The target is the S-adenosylmethionine decarboxylase proenzyme of an Armatimonadota bacterium. The site lies mostly on beta strands, where aromatic and aliphatic side chains mingle with polar and charged ones.

Target sequence: MPTQSTTPINGKGVGRQLIMECWECNDKIYSREAIEEALREAVRRANATLLATYVHEFEPYGVSAVAVNAESHIFIHTWPEMGYIAFDAFTCGDHAIPEEAARVIKEVFQPRRVKTYELLRGHWP

The starting minibinder has 75 residues and two helices: QPHYDLEFKDPDLEKRFKKAFKKAEKESLKLQKKLREEGGDNLSDEEKNELARPLFEAQDEMEDLMKEAVAEMEQ

Folding the sequences together gives this model.
């Protein structure tokens, strides 16, 4: 039975995953280019090293994209018709800053309503 | 900063990756819905972690396949 603190364990191969939903985003949410640029900037601001990206476009609109980094990932999923973004940033280690990645998304798409949850990965079996 | 669009040399690896990617997307949406409906702010960190386990598993598989593909690109 776990009795552990709510304090994250950094630098031990465990990590934090930030889950964010955004509503009422601006019209950049329709642009694949804006989404890709925001994703790359989010990696940079999170202090992570980008390995590769993958982008999948939906009919008639919407994008799901992932950046896989040396020690983390960033996911973004968009539903432009709803003005909605689902965002996910997982980081492992002391140097990555998932809150900065989330800040980039908010700066670019300017949602009027945001909800964020933090998950602690690897703290429990 | 260099940018690498993911490319697949092995069609089987590509097929497996796309399946894992779609599953990770599906699990992300399921988790977000569960957190909204069950009051995620009222859940402990351990409870949220358990709800998220299917998402973690899907993302881990997808990431492993991406890293395998990146390794193939570098060869």
């Amino acid at each position: 039975m776990p009795t552990q603190s709510t304090t994250p364990i950094n630098g031990k191969g465990v990590g934090r995953q930030l889950i964010m939903e955004c509503w009422e985003c601006n019209d950049k949410i329709y642009s694949r280019e804006a989404i890709e640029e925001a994703l790359r900037e989010a990696v940079r601001r999170a202090n992570a090293t980008l390995l590769a990206t993958y982008v999948h476009e939906f009919e008639p609109y919407g994008v799901s994209a992932v950046a896989v980094n040396a020690e983390s990932h960033i996911f973004i999923h968009t539903w432009p018709e709803m003005g909605y973004i689902a965002f996910d940033a997982f980081t492992c280690g002391d140097h990555a800053i998932p809150e900065e990645a989330a800040r980039v998304i908010k700066e670019v798409f300017q949602p009027r309503r945001v909800k964020t949850y933090e998950l602690l990965r690897g703290h429990w079996p | 900063q260099p940018h690498y669009d993911l490319e697949f040399k092995d069609p089987d690896l590509e097929k497996r990756f796309k399946k894992a990617f779609k599953k990770a997307e599906k699990e992300s949406l399921k988790l977000q819905k569960k957190l909204r409906e069950e009051g995620g702010d009222n859940l402990s960190d351990e409870e949220k972690n358990e709800l998220a386990r299917p998402l973690f598993e899907a993302q881990d598989e997808m990431e492993d396949l991406m890293k395998e593909a990146v390794a193939e690109m570098e060869q």

Every structure here is modeled, and every verdict on binding is predicted from the modeled interface, not measured. Mutations are always in the binder, and the residues they touch are the target's. Each design is compared with the working design, the best so far.

What happens with K18W/F21L/K48H, where K18 rests on target Y54, F21 sits among Y54, S64, A65, V66 and F75, and K48 hydrogen-bonds to the E118 backbone? Predicted affinity falls sharply. Binder W18 reaches Y54, H56 and F58, but L21 keeps only S64 and H48 loses the backbone bond. The losses may outweigh the tryptophan's added packing.

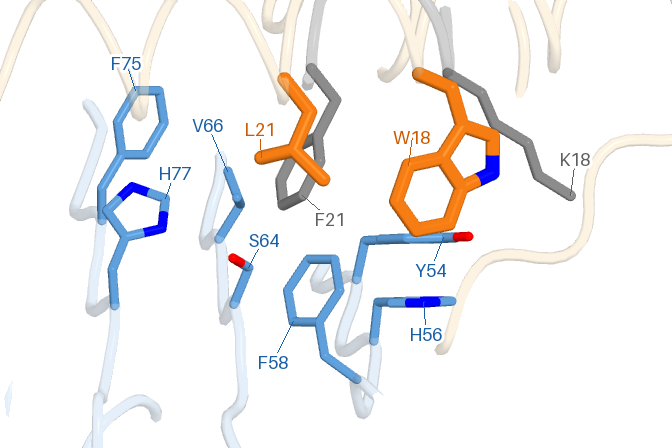
F21L and K18W near target Y54, H56 and S64, with old side chains gray, new ones orange and target residues blue. In every panel, a dashed line is a polar contact in that particular model; some don't hold up in repeat predictions, and the text doesn't count them.

How does L31V/A52F/Q59V fare, given that binder L31 and A52 graze target L119, while Q59 hydrogen-bonds to Q17, H73 and D88? It brings a large predicted loss. The phenylalanine lies against I19 and L119, but binder V59 retains only packing with H73. Leaving that polar cluster without a partner is a plausible cost.

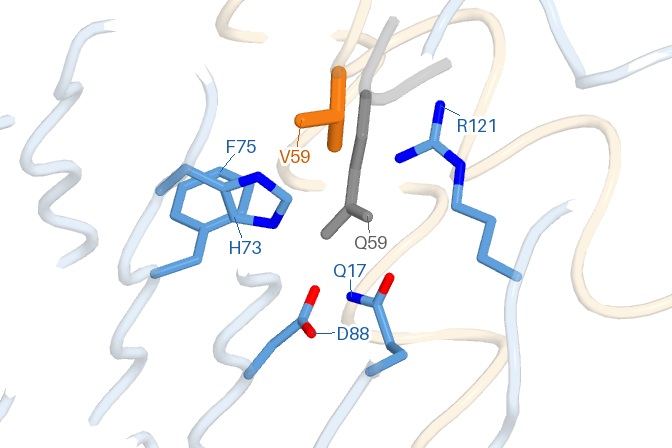
Q59V beside target Q17, H73 and D88.

What of F21Q/E25M/L29F, which replaces the ring near target Y54, a glutamate touching F58, H77 and S64, and a leucine against W79? Predicted affinity holds about level. Binder Q21 hydrogen-bonds to S64, M25 lies along F58, H77 and W79, and F29 finds no lasting partner. The new contacts may offset the missing ring.

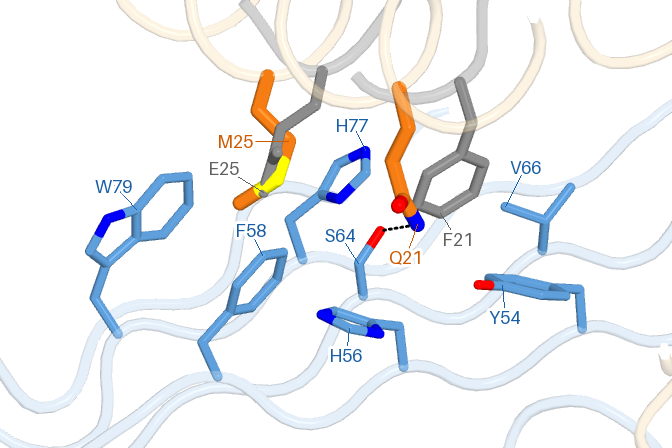
F21Q and E25M among target F58, S64, H77 and W79.

Binder Q1 has no settled contact, F17 leans on target Y54, and L31 brushes L119, so what does Q1V/F17P/L31F do? The result is a predicted loss. Binder F31 meets I19 and L119, but P17 leaves Y54. Proline lacks a backbone amide hydrogen and may also disturb the first helix.

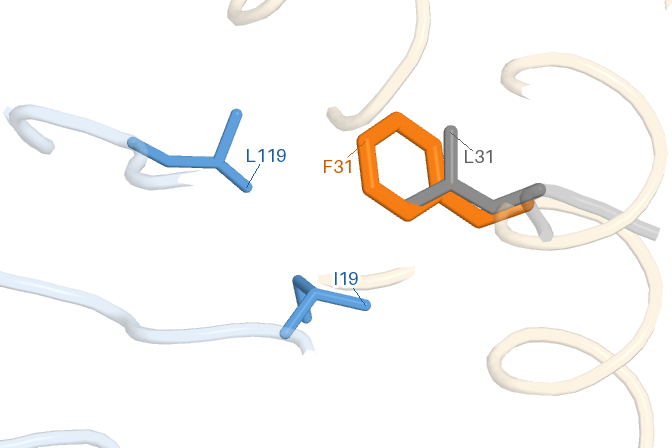
L31F beside target I19 and L119.

What follows from S28H/F56N/K67F, when S28 just reaches target H77, F56 lies against Q17, L119 and R121, and K67 against L51 and V68? Predicted affinity rises, and this becomes the working design. Binder H28 hydrogen-bonds to H77 and touches A86, F87 and D88, N56 bonds to R121, and F67 adds N69 and A70. Fuller packing may explain the gain, though no single mutation can take the credit.

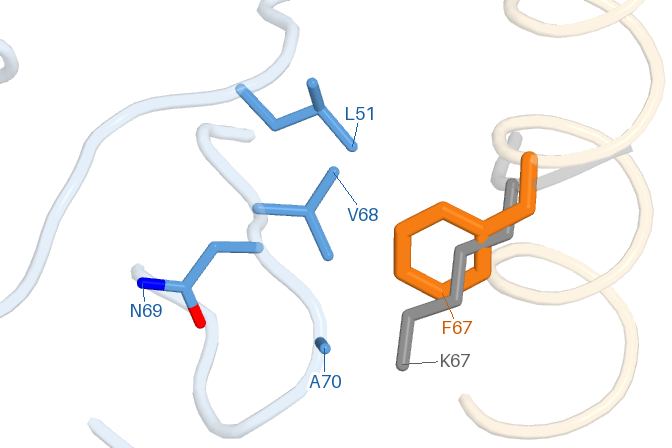
K67F against target L51, V68, N69 and A70.

How about Y4P/E25R/A52L, where Y4 pairs with the backbone of target L51 and T53, E25 bonds to S64, and binder A52 skims L119? Predicted affinity drops steeply. The arginine adds W79 and the leucine meets Q17, L119 and R121, but binder P4 loses L51. Proline cannot donate a backbone hydrogen bond, so weakened strand pairing is a likely cause.

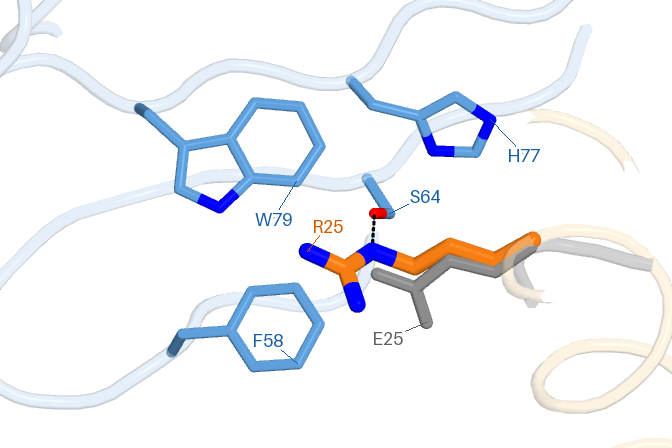
E25R near target F58, S64, H77 and W79.

Does E46Y/L55E matter, when E46 has no regular partner and L55 lightly touches target Q17, I19 and D88? The prediction barely moves. Binder Y46 only grazes W124, while E55 bonds to Q17 but sits near the negative D88, effects that may cancel.

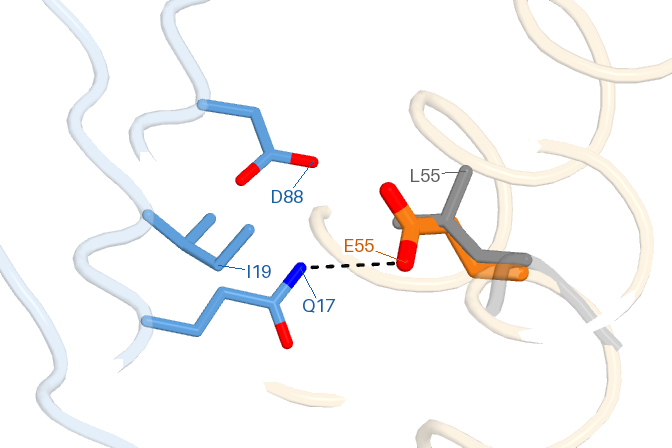
L55E beside target Q17, I19 and D88.

What does Q32L/Q59E do, given that Q32 touches target I19 and E21 and bonds to the M20 backbone, while Q59 bonds to Q17, H73 and D88? There is no clear predicted change. Binder L32 keeps the packing without the bond. Binder E59 gains a salt bridge to R121, perhaps balancing repulsion from D88.

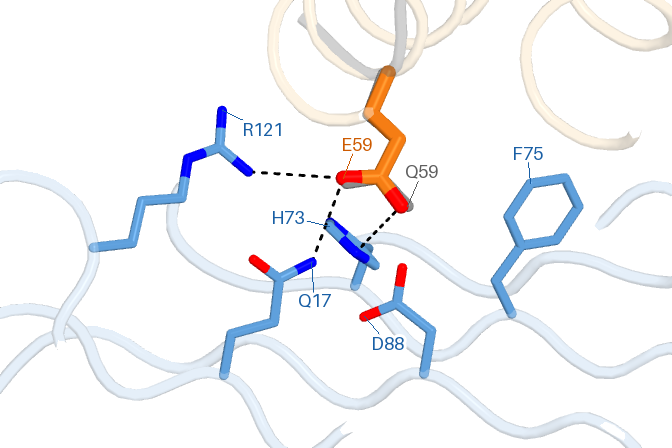
Q59E among target Q17, H73, D88 and R121.

Binder L6 pairs with the target T53 backbone and touches Y54, and E25 meets F58, S64 and H77, so where does L6A/E25A lead? It leads to a predicted loss. Both alanines hardly reach the target, and binder Y4 loses its backbone bond to L51. At least one of these positions seems to need more than a methyl group.

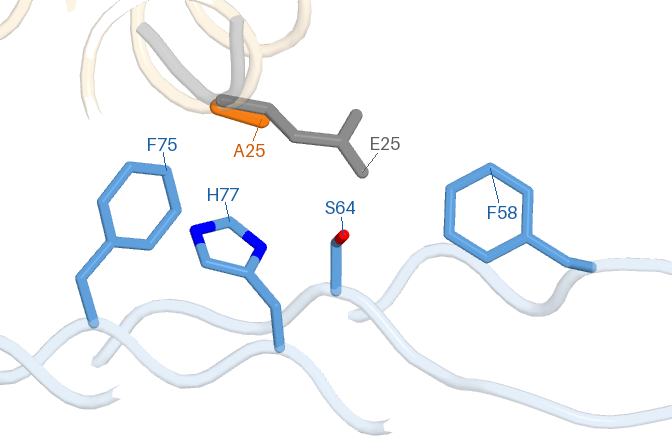
E25A near target F58, S64 and H77.

And Q32L/D41E/K48L, where Q32 and K48 bond to the backbones of target M20 and E118, and D41 forms a salt bridge with K115? Predicted affinity stays much the same. The glutamate preserves the bridge, binder L32 packs against I19, E21 and A86, and L48 stays on L119. The two lost hydrogen bonds appear dispensable here.

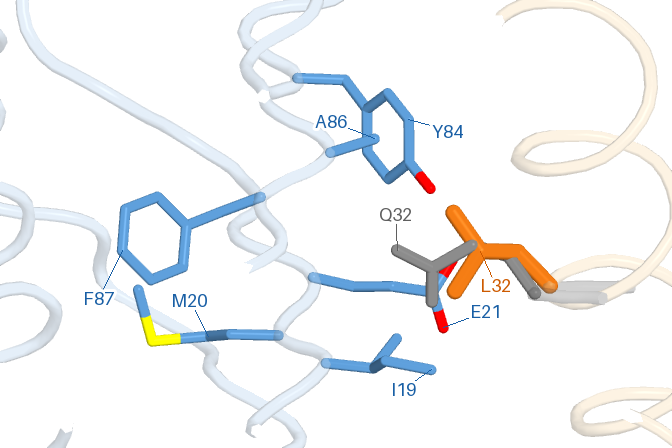
Q32L beside target I19, M20, E21 and A86.

What comes of A24V/E63S/M66Y, with A24 against target F75, E63 bonded to H73, and M66 on target A52, V66 and V68? Predicted affinity falls. The valine keeps F75, but the serine scarcely reaches H73 and the tyrosine trades V66 for L51. Binder Q59 also loses its H73 bond, so a looser hold on that histidine may contribute.

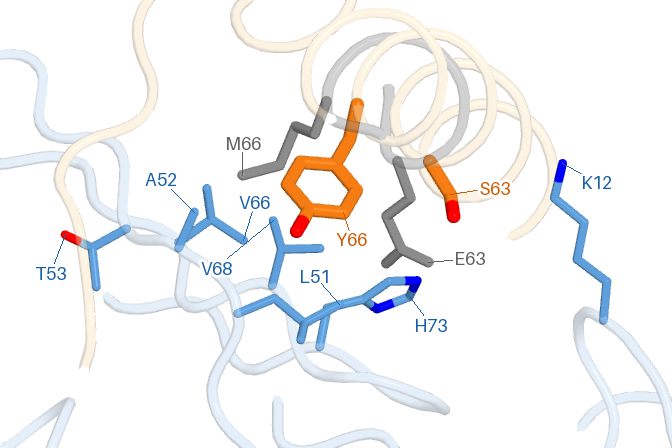
M66Y and E63S near target L51, V66, V68 and H73.

How does D5E/E25R compare, when D5 bonds to target T53, and E25 touches F58 and H77 and bonds to S64? It gives a predicted gain and becomes the working design. Binder E5 merely brushes T53, while R25 keeps the glutamate's partners, adds W79 and bonds to the backbones of V63 and T78. Arginine's reach and hydrogen-bond donors probably help, although the mutation is not isolated. Its earlier companions, Y4P/A52L, may have masked that benefit.

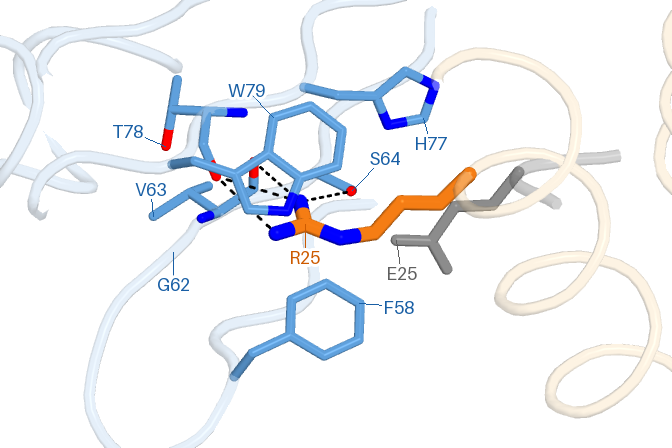
E25R among target F58, V63, S64, H77, T78 and W79.

What about L29I/Q59E/E63V, where L29 now rests on target W79 and Y84, Q59 bonds to D88 and R121, and E63 to H73? Predicted affinity is essentially unchanged. The isoleucine loses Y84, binder E59 bonds to Q17 and H73, and the valine still packs against V68 and H73. Packing may matter more than hydrogen bonding at binder position 63.

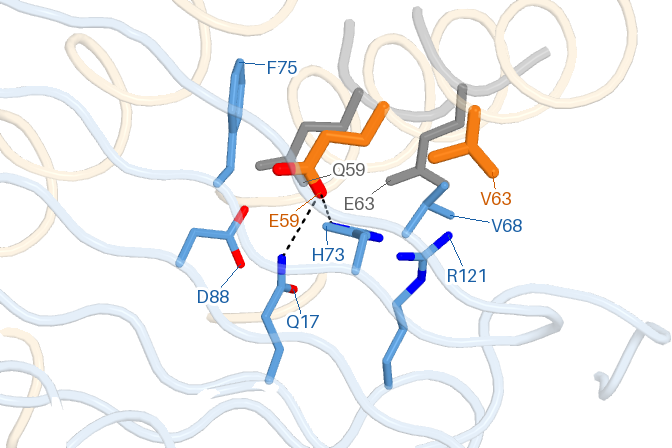
Q59E and E63V near target Q17, V68, H73 and D88.

Binder F17 touches target Y54, F21 lies among Y54, H56, S64 and V66, and K48 bonds to the E118 backbone, so what does F17Y/F21Y/K48L bring? A large predicted loss follows. Binder Y17 keeps Y54 and L48 keeps L119, but Y21 shifts to H56 and F58. Since K48L was tolerated earlier, suspicion falls on the added hydroxyl at position 21, which may not fit where the ring sat.

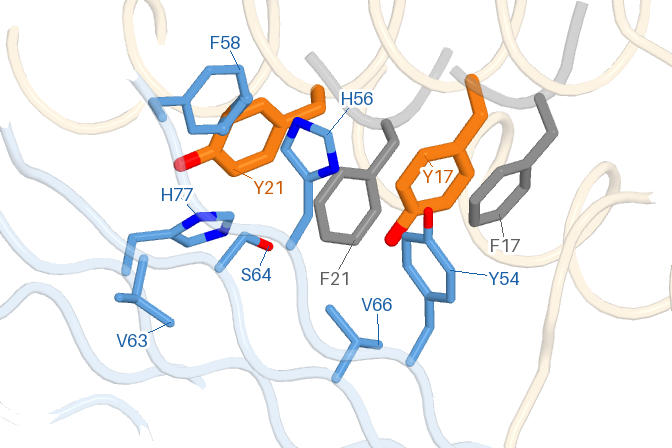
F21Y and F17Y near target Y54, H56, F58 and V66.

Where does L29I/E63V/A69V land, with L29 on target W79 and Y84, E63 on V68 and H73, and A69 lacking a stable contact? In predicted affinity it roughly ties the working design. Binder I29 keeps W79 and binder V63 keeps H73, which may suffice, while V69 still has no partner.

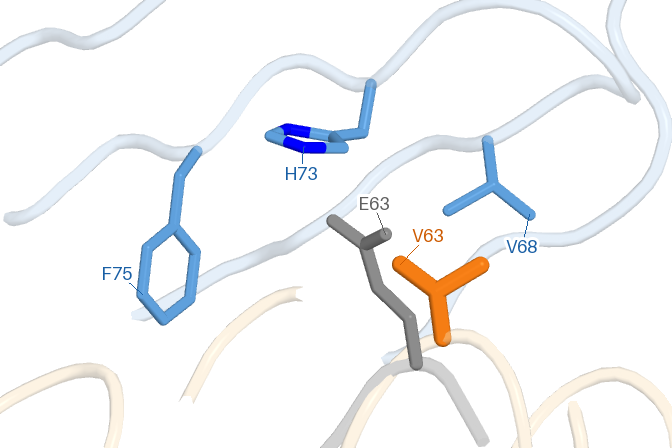
E63V beside target V68, H73 and F75.

What happens under K22F/Q32L/Q59E, given that K22 touches target F58, Q32 meets I19, M20 and E21, and Q59 bonds to D88 and R121? Neither a gain nor a loss is predicted. The phenylalanine adds H56, the leucine retains I19 and E21, and the glutamate bridges to R121. Binder R25 loses its bonds to the target backbone, possibly offsetting the additions.

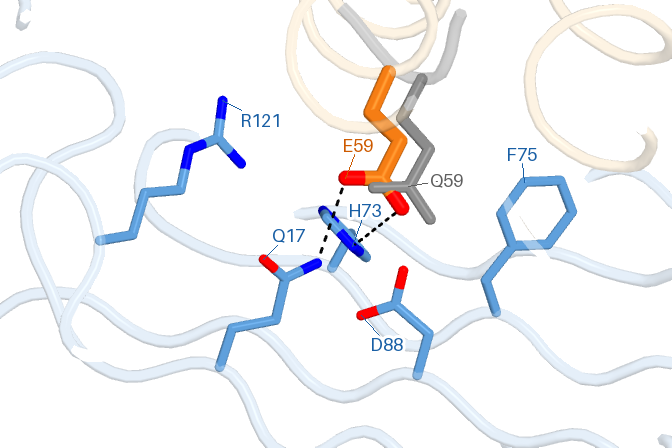
Q59E near target Q17, H73, D88 and R121.

How does P2S/Q32K do, when P2 skims target L50 and L51, and Q32 sits on I19 and E21 while bonding to M20? Predicted affinity falls a long way. The serine has no lasting contact, and the lysine keeps only E21, without a salt bridge. A charge may be unwelcome where leucine was tolerated, but binder H3 also loses target A52 and T53, so either mutation could be responsible.

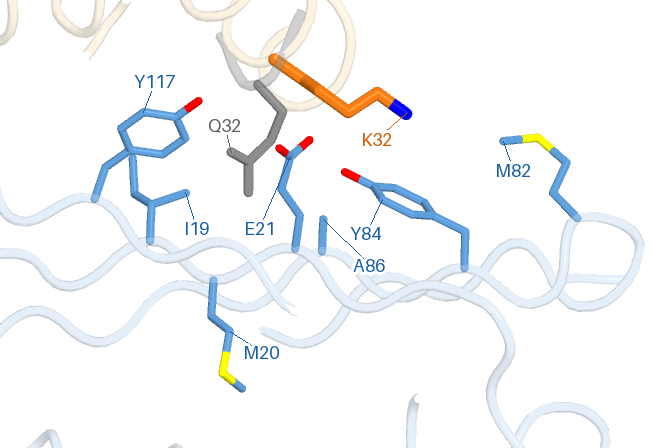
Q32K beside target I19, M20 and E21.

And what of K22F/Q59E/E63V, with K22 on target F58, Q59 bonded to D88 and R121, and E63 to H73? The prediction stays about even. The phenylalanine spans H56 and F58, the glutamate pairs with R121, and the valine rests on V68 and H73. Binder R25 again loses its bonds to the target backbone, suggesting another trade.

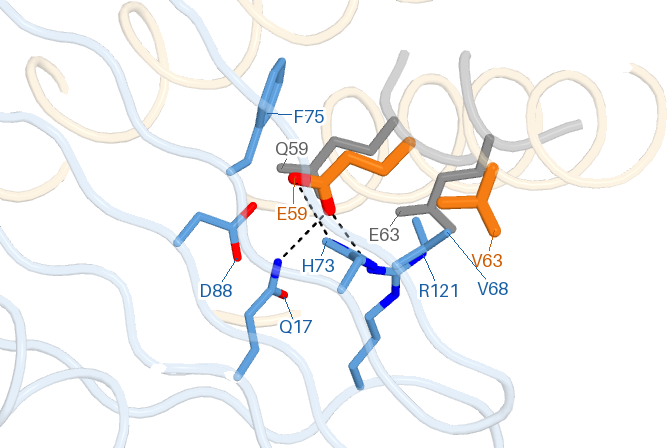
Q59E and E63V among target V68, H73, D88 and R121.

The best design overall, a predicted gain over the start, carries D5E/E25R/S28H/F56N/K67F: QPHYELEFKDPDLEKRFKKAFKKARKEHLKLQKKLREEGGDNLSDEEKNELARPLNEAQDEMEDLMFEAVAEMEQ

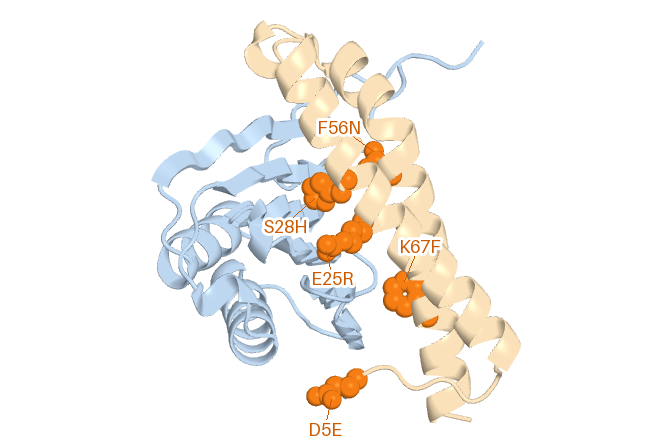
The final complex, with the target pale blue, the binder pale orange and side chains changed from the start as orange spheres.

The predictions favor a binder whose Y4 and L6 pair with the target backbone at L51 and T53. On the first helix they favor phenylalanine at 21 against target Y54 and V66, a long side chain such as arginine at 25 along F58, H77 and W79, histidine at 28 near H77 and A86, and uncharged glutamine or leucine at 32. On the second helix they favor asparagine at 56 and glutamine or glutamate at 59 for the polar patch around target Q17, D88 and R121. Glutamate or valine serves at 63 against H73, and methionine at 66 and phenylalanine at 67 cover the hydrophobic surface around V68.

They argue against proline at binder positions 4 and 17, leucine or tyrosine at 21, lysine at 32, valine at 59, and very small side chains at 6, 25 and 63. Each of these preferences is an inference, because every design changes several residues together.